# Mutating an antibody Fv against a Tumebacillus BsuPI domain protein

The target is an intracellular proteinase inhibitor BsuPI domain-containing protein from Tumebacillus.

Target sequence: MLIVRTDKPVYHRDEIVRIQLSWTNDSEVPQEVTFASAQRFDVAVERVGQVVWQWSAGKFFAQVLSTLVIQPGDSRVFKVEWDQRGFDHQLVPLGSYAIRAWIKGTSDRGGTKIELL

Starting Fv, numbered sequentially along each chain: VH: QVQLVQSGAEVKKPGASVKVSCKASGYTFTDHAMNWVRQAPRQGLEWMGMIFPKFGYARYAQKFKDRVTMTRDTSTSTVYMELSSLRSEDTAVYYCARTDTKKYGFAMYYWGQGTLVTVSS VL: DIVMTQTPLSLSVTPGQPASISCRSSESIVDEDGYTLLYWYLHKPGQPPQLLIYLVSNRASGVPDRFSGSGSGTDFTLKISRVEAEDVGVYYCMQDLDSIATFGGGTKVEIK

Here is the predicted structure of the unmutated complex.
Amino acid sequence: MLIVRTDKPVYHRDEIVRIQLSWTNDSEVPQEVTFASAQRFDVAVERVGQVVWQWSAGKFFAQVLSTLVIQPGDSRVFKVEWDQRGFDHQLVPLGSYAIRAWIKGTSDRGGTKIELL
Amino acid sequence: QVQLVQSGAEVKKPGASVKVSCKASGYTFTDHAMNWVRQAPRQGLEWMGMIFPKFGYARYAQKFKDRVTMTRDTSTSTVYMELSSLRSEDTAVYYCARTDTKKYGFAMYYWGQGTLVTVSS
Amino acid sequence: DIVMTQTPLSLSVTPGQPASISCRSSESIVDEDGYTLLYWYLHKPGQPPQLLIYLVSNRASGVPDRFSGSGSGTDFTLKISRVEAEDVGVYYCMQDLDSIATFGGGTKVEIK
Repeated sequence: MLIVRTDKPVYHRDEIVRIQLSWTNDSEVPQEVTFASAQRFDVAVERVGQVVWQWSAGKFFAQVLSTLVIQPGDSRVFKVEWDQRGFDHQLVPLGSYAIRAWIKGTSDRGGTKIELL
Repeated sequence: QVQLVQSGAEVKKPGASVKVSCKASGYTFTDHAMNWVRQAPRQGLEWMGMIFPKFGYARYAQKFKDRVTMTRDTSTSTVYMELSSLRSEDTAVYYCARTDTKKYGFAMYYWGQGTLVTVSS
Repeated sequence: DIVMTQTPLSLSVTPGQPASISCRSSESIVDEDGYTLLYWYLHKPGQPPQLLIYLVSNRASGVPDRFSGSGSGTDFTLKISRVEAEDVGVYYCMQDLDSIATFGGGTKVEIK
């Protein structure tokens, strides 16, 4: 189960949007996931169905198999920051944004919404 | 088989701009960043910047950030480096080089053949 | 940007003798995953630069085993156990922490 939370529901321009992903094993057995690369997760920010920023866009990941194990009841937490800038390094327009996150190579997805004023 | 093929040599006057191309083949174009590196005569290697082709996201060395623009065309698997306000010290060989994400720990293993840009009055 | 400082600026080496090149970073080049992002390149006249060593100590494909890299923290070394005529060129260290790369100033290696 993947839960996405932000530190605030509403931001002023140039504030950092702090995003937290909590990936929990809510089963009774260890969950072992093998990833196609070192990348565990990704986060996309969308406006009107269009991706305006993605966490992985400027990052390198080793292209080797990697493994993560989550014991029953335990979680993995991933922290992401967004400076409200798109791929051109410019501040995005004010308004409503969807934040979507997923665990690579799984069906686990999560999301939330924020407002930029 | 990975190949990086650059556009031909250019001669420019001071104050002009130059746009060098690098056509990639033999791999999934959007999976790897492309770097631009130059060497002026009697100078060392200088990293100018890189572009991540999937979203067109670029990072620039501080020295060049106000004069360089890196772009790509995913339909032709081609990256471009444009350097504006040229000066005589911009005379150099310009290389594209692919960031490797599989075998070489994000090193630049694959390089283009180089493009000589000469800036003279 | 992180400054990479190489010493010496040049080496003149008798064929078959060892060579050693030092590189120092102005700050840590270790990423969030614990990788030390230090690379060595050789640039021969008329050719593109060639990757020699990645992540401090790993030889790239096709690089002879007379080349070795080592180091930790901010201090790194490239060694050539026996210099050959084909090793002539300028050697560069490089780092690319946070996707911003910088090269060292280079070390010219020549044969006596």

All structures and mutation effects here are inferred from computed predictions, not measured.

## Round 1: light I to V at position 29

Problem: The starting design has no reliably modelled placement on the target. What does I to V at light position 29, in CDR-L1, do?

Solution: It scores above the start and becomes the current lead. Light V29 makes no consistent target contact, so the contacts do not explain the gain.

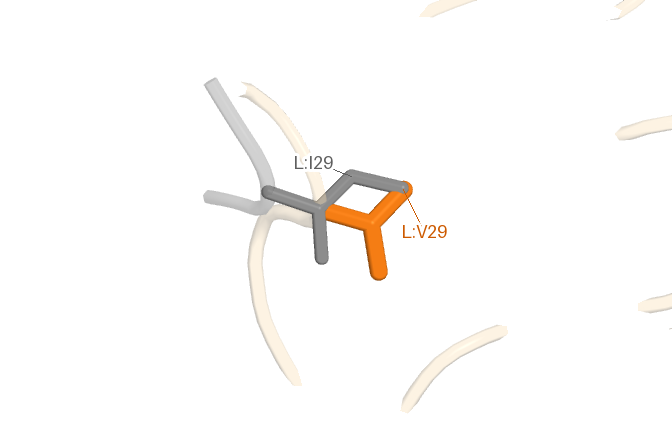
Light I to V at position 29, with the old side chain gray, the new one orange and no target residue (otherwise blue) near enough to draw. Each close-up shows one of several predicted models, with close polar atoms joined by dashes; the text counts only contacts that most of the models share.

## Round 2: heavy F to W at position 52

Problem: Heavy F52, in CDR-H2, rests against target loop residues A57, G58 and F60. How does F to W fare here?

Solution: The mutation is expected to reduce affinity and is dropped. The Fv loses its clear placement, perhaps because the indole is too bulky.

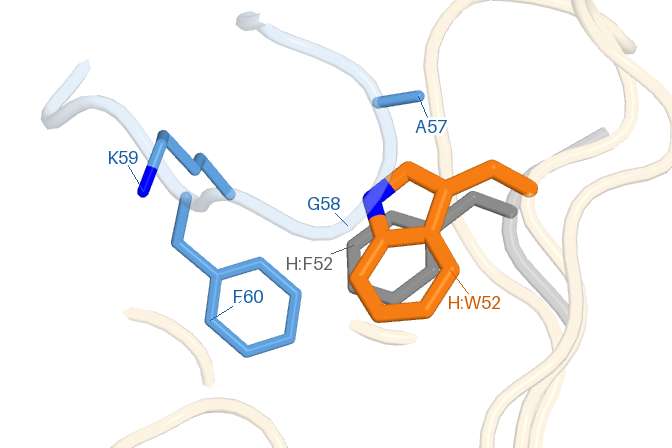
Heavy F to W at position 52, beside target A57, G58, K59 and F60.

## Round 3: heavy F to M at position 52 and F to R at position 106

Problem: Heavy F52 touches target A57, G58 and F60, while heavy F106, in CDR-H3, meets target F60, F61 and A62. What if they become M and R?

Solution: The pair scores far below the current lead, which stays. No dependable complex emerges. Losing two rings around target F60 is a plausible cause, though neither mutation is isolated.

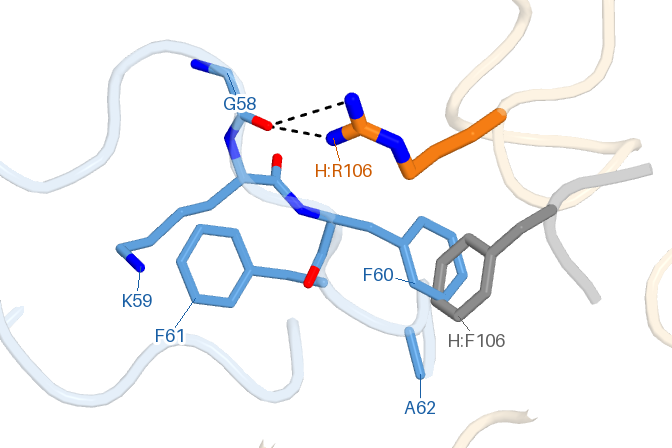
Heavy F to R at position 106, near target F60, F61 and A62.

## Round 4: heavy F to W at position 52 and light E to D at position 32

Problem: Light E32 has no stable target contact. What if it shortens to D while W replaces heavy F52 against the target loop?

Solution: This variant scores below the current lead and is discarded. Its placement is uncertain, as with W alone, so the light mutation offers no evident rescue.

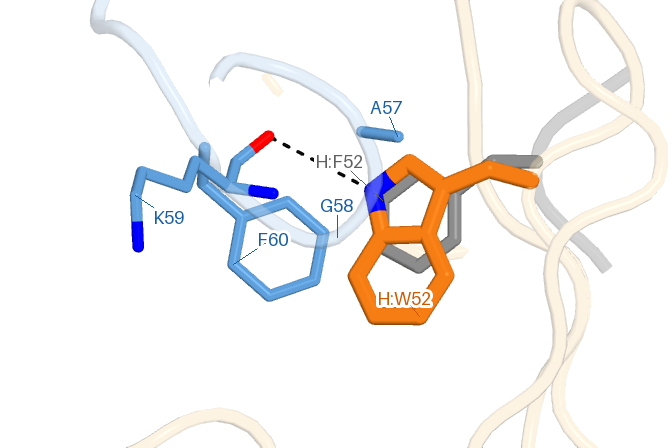
Heavy F to W at position 52, with target A57 through F60.

## Round 5: heavy F to L at position 52

Problem: Leucine is hydrophobic but has no ring. What happens when it replaces heavy F52 against target A57, G58 and F60?

Solution: Predicted affinity falls sharply, so F stays. The complex is no longer well defined, suggesting that this site needs the flat phenyl shape as well as hydrophobicity.

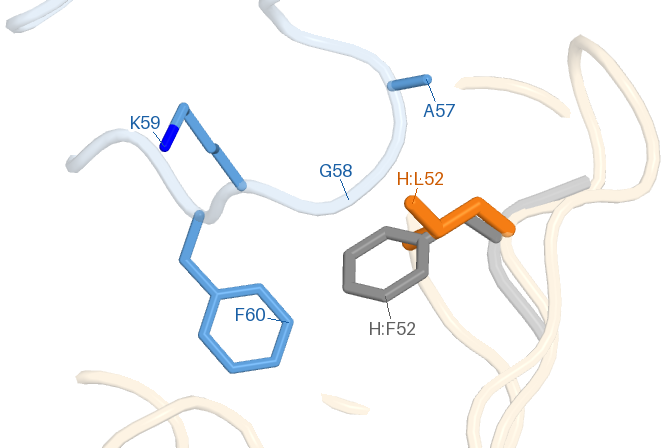
Heavy F to L at position 52, overlaid on the earlier design's pose beside target A57 through F60.

## Round 6: heavy T to V at position 101 and light D to L at position 96

Problem: Heavy T101, in CDR-H3, shares a backbone-to-backbone hydrogen bond with target Q63. Light D96, in CDR-L3, only grazes target F60. What do V and L do here?

Solution: Together they score far above the current lead, and both are carried forward. Heavy V101 lies against target Q63, which heavy K102 releases, while light L96 and heavy A33 close on target F60. Replacing a carboxylate with hydrocarbon beside that ring probably helps, but the credit belongs to the pair.

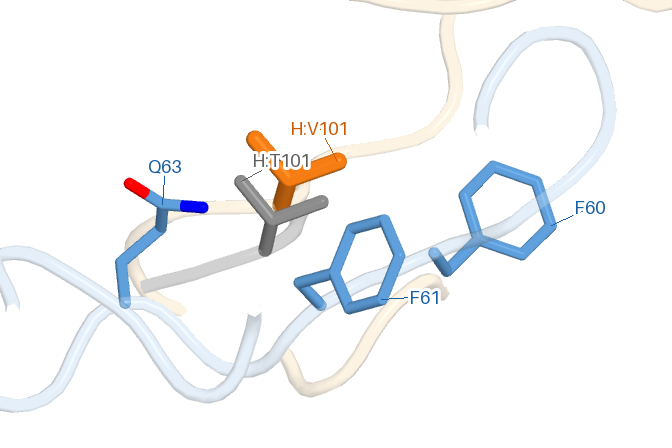
Heavy T to V at position 101, with target F60, F61 and Q63.

## Round 7: heavy M to F at position 50

Problem: Heavy M50, in CDR-H2, leans on target F60. What follows from making it F?

Solution: The mutation is expected to reduce affinity greatly and is rejected. The new ring meets target G58 instead. Despite some added contacts elsewhere, heavy F52 loses target G58 and F60, and light Y35 loses target A62. A rigid ring may crowd a space that flexible methionine fits.

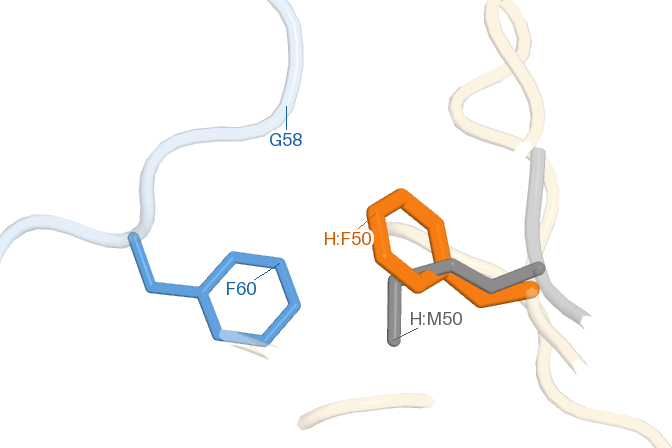
Heavy M to F at position 50, with target G58 and F60.

## Round 8: light D to F at position 31

Problem: Light D31, in CDR-L1, has no lasting contact with the target. How does F compare?

Solution: It scores about level with the current lead and is not kept. The ring just brushes target F60, while heavy F52 loses target A57 and heavy F106 loses target A62, so the changes may cancel.

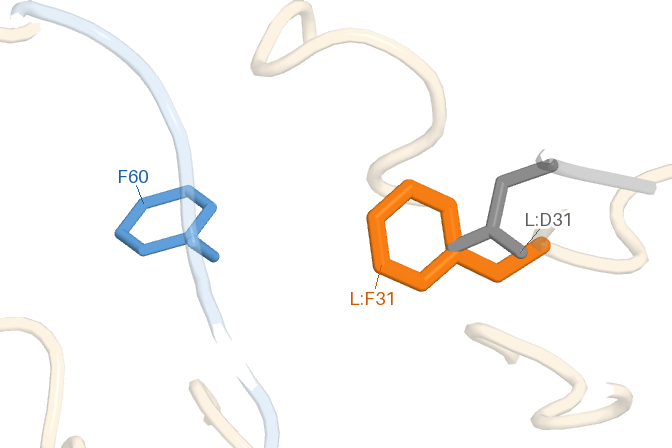
Light D to F at position 31, near target F60.

## Round 9: heavy F to S at position 52 and A to L at position 58

Problem: Heavy F52 covers target A57, G58 and F60, and the backbone of heavy A58 hydrogen-bonds to target H89. What if they become S and L?

Solution: The variant scores far below the current lead and is set aside. It finds no convincing placement. Small, polar serine probably cannot replace the ring, although leucine may contribute too.

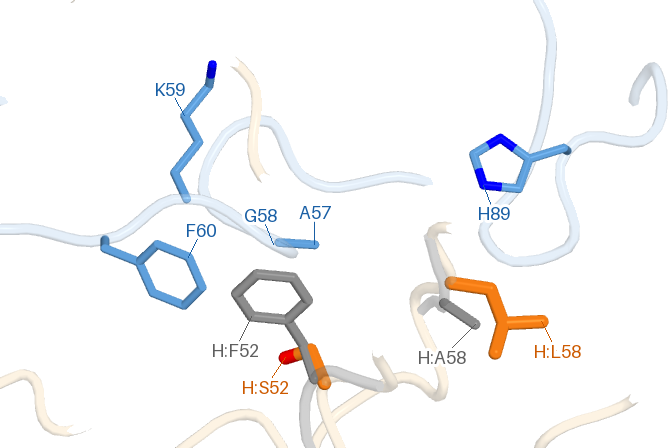
Heavy F to S at position 52 and A to L at position 58, with target A57 through F60 and H89.

## Round 10: heavy F to L at position 52 and Y to F at position 57

Problem: Heavy Y57 spans target A57, G58, F87 and H89. What if it loses its hydroxyl while L replaces heavy F52 beside target F60?

Solution: A large drop in affinity is predicted, and the current lead stands. The binding arrangement is unresolved. L at heavy position 52 does this alone, so we learn little about the hydroxyl.

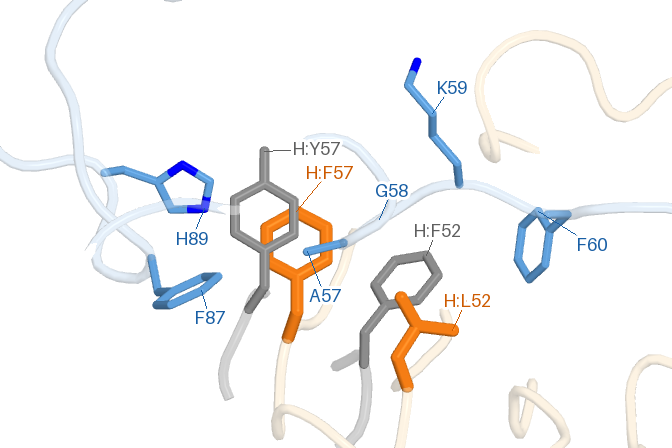
Heavy F to L at position 52 and Y to F at position 57, with target A57 through F60, F87 and H89.

## Round 11: heavy A to E at position 58 and R to K at position 59

Problem: Heavy A58 bonds to target H89 through its backbone, and heavy R59 skims the same residue. How do E and K fare?

Solution: They score below the current lead and are dropped. The bond survives, heavy K59 grazes target G58, and heavy V101 gains a backbone bond to target Q63. These contacts leave the loss unexplained.

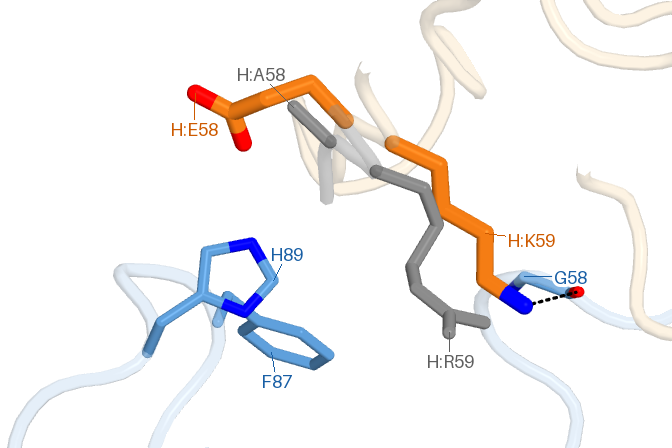
Heavy A to E at position 58 and R to K at position 59, with target G58, F87 and H89.

## Round 12: heavy A to L at position 107 and light L to G at position 96

Problem: Heavy A107 makes no regular target contact, whereas light L96 presses on target F60. What if they become L and G, respectively?

Solution: The pair is expected to reduce affinity severely, and neither is kept. No trustworthy placement remains. Glycine likely leaves target F60 uncovered, though added bulk at heavy position 107 could also interfere.

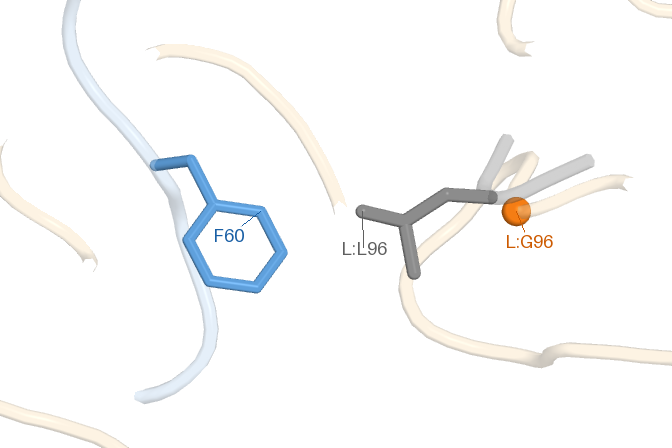
Light L to G at position 96, beside target F60.

## Round 13: heavy F to Y at position 52 and F to T at position 55

Problem: Heavy F52 contacts target A57, G58 and F60, and heavy F55 lies on target Q54 and F87. What do Y and T bring?

Solution: The result scores far below the current lead, which is retained. The model cannot settle on a complex. An added hydroxyl, a lost ring or both may spoil the fit of CDR-H2.

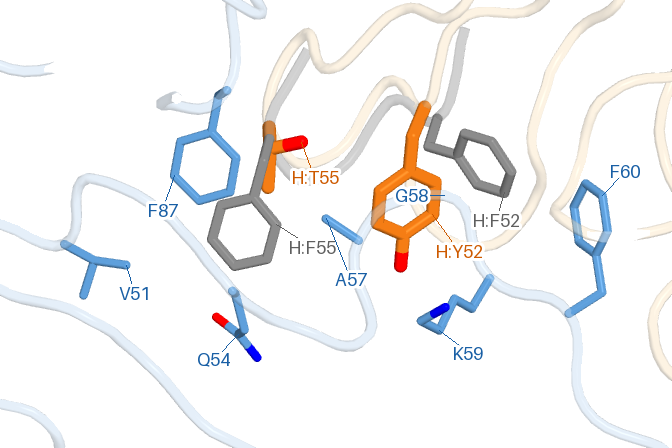
Heavy F to Y at position 52 and F to T at position 55, with target Q54, G58, F60 and F87.

## Round 14: heavy H to D at position 32 and light D to F at position 31

Problem: Neither heavy H32, in CDR-H1, nor light D31 consistently reaches the target. What if they become D and F?

Solution: The pair is expected to enhance affinity and joins the current lead. Light F31 and S99 settle against target F60, while heavy A33, F52 and F106 lose target F60, A57 and A62, respectively. Heavy D32 makes no stable contact, but because the light mutation alone is neutral, it may help indirectly.

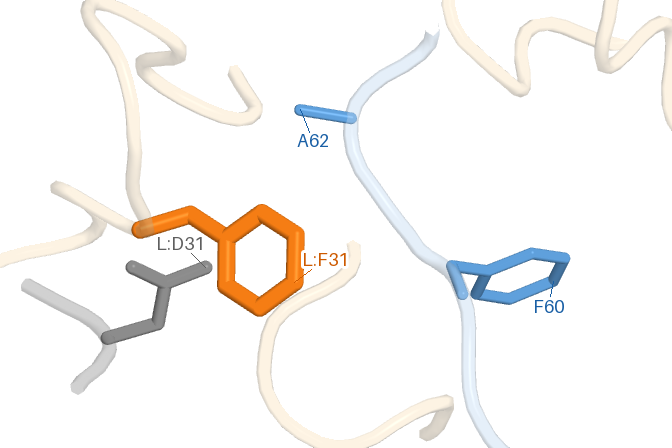
Light D to F at position 31, with target F60 and A62.

## Round 15: heavy V to H at position 101

Problem: Heavy V101 now touches target F60 and Q63. How does H do in its place?

Solution: It scores below the current lead, so V stays. Histidine keeps target Q63 but loses F60, although light F31 gains target F61. A compact, nonpolar side chain seems to suit this spot better.

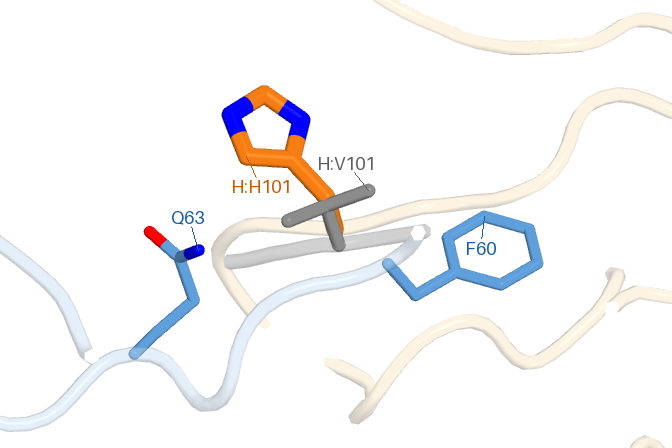
Heavy V to H at position 101, with target F60 and Q63.

## Round 16: heavy Y to L at position 57 and V to E at position 101

Problem: Heavy Y57 reaches target A57, G58, F87 and H89, and heavy V101 meets target F60 and Q63. What happens with L and E?

Solution: Expected affinity declines, and both are rejected. Heavy L57 retains only target A57. Heavy E101 touches and hydrogen-bonds to target Q63 but leaves F60. The new bond apparently cannot repay the lost packing.

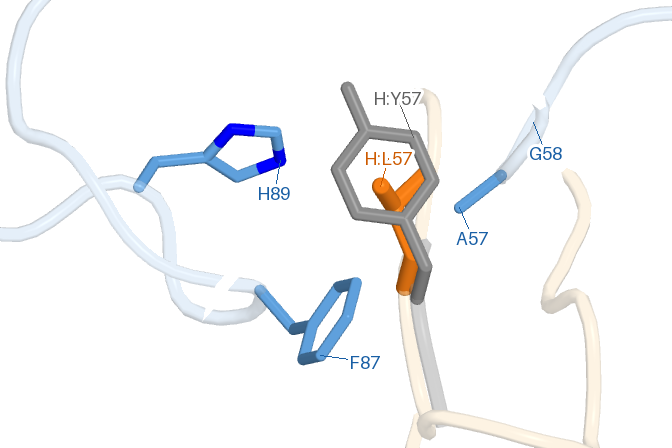
Heavy Y to L at position 57, with target A57, G58, F87 and H89.

## Round 17: heavy F to W at position 55 and F to I at position 106

Problem: Heavy F55 sits against target V51, Q54 and F87, and heavy F106 against target F60 and F61. How do W and I compare?

Solution: They score far below the current lead and are not adopted. Heavy W55 hydrogen-bonds to target Q54 and trades V51 for S56 and A57. Heavy I106 misses target F61, and light L96 leaves target F60 as heavy A33 reaches it. Disturbed packing around these target rings may be responsible, but neither mutation is tested alone.

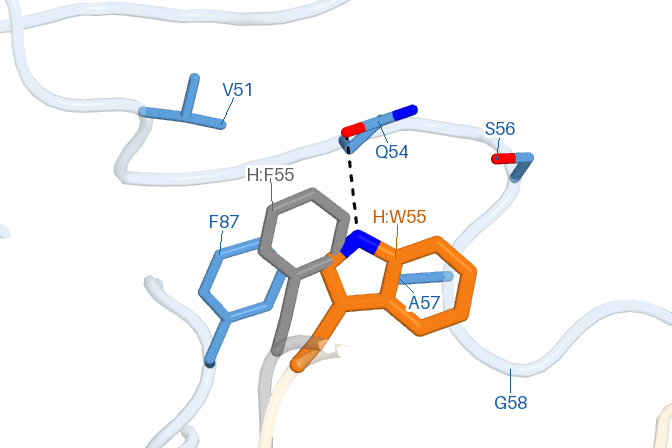
Heavy F to W at position 55, with target V51, Q54, S56, A57 and F87.

## What this target wants from a binder

The best design comes from round 14 and scores far above the start. It carries heavy D32 and V101 with light V29, F31 and L96.

Final sequence: VH: QVQLVQSGAEVKKPGASVKVSCKASGYTFTDDAMNWVRQAPRQGLEWMGMIFPKFGYARYAQKFKDRVTMTRDTSTSTVYMELSSLRSEDTAVYYCARTDVKKYGFAMYYWGQGTLVTVSS VL: DIVMTQTPLSLSVTPGQPASISCRSSESVVFEDGYTLLYWYLHKPGQPPQLLIYLVSNRASGVPDRFSGSGSGTDFTLKISRVEAEDVGVYYCMQLLDSIATFGGGTKVEIK

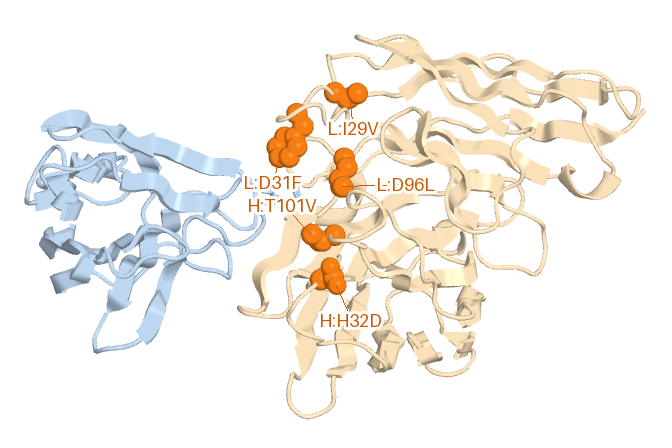
The final complex, with the target pale blue, the binder pale orange and side chains that differ from the start as orange spheres.

The predictions favor a largely hydrophobic enclosure for target F60, formed by heavy M50, F52, T99, V101 and F106 with light F31, L96 and S99. The clearest preference is for phenylalanine at heavy position 52, since every variant replacing it scores lower. Flexible M at heavy 50 and compact V at heavy 101 are also favored, as are F at heavy 106 and L at light 96, though those two rest on paired mutations.

Around this core, the favored design keeps aromatic heavy F55 and Y57 against target F87. Hydrogen bonds link the heavy A58 backbone to target H89, and light E32, Y35 and S99 to the target backbone at A62, Q63 and G58, respectively.

The predictions argue against crowding heavy positions 50 and 52, removing the CDR-H2 rings, or trading the nonpolar side chains around target F60 for charge or empty space.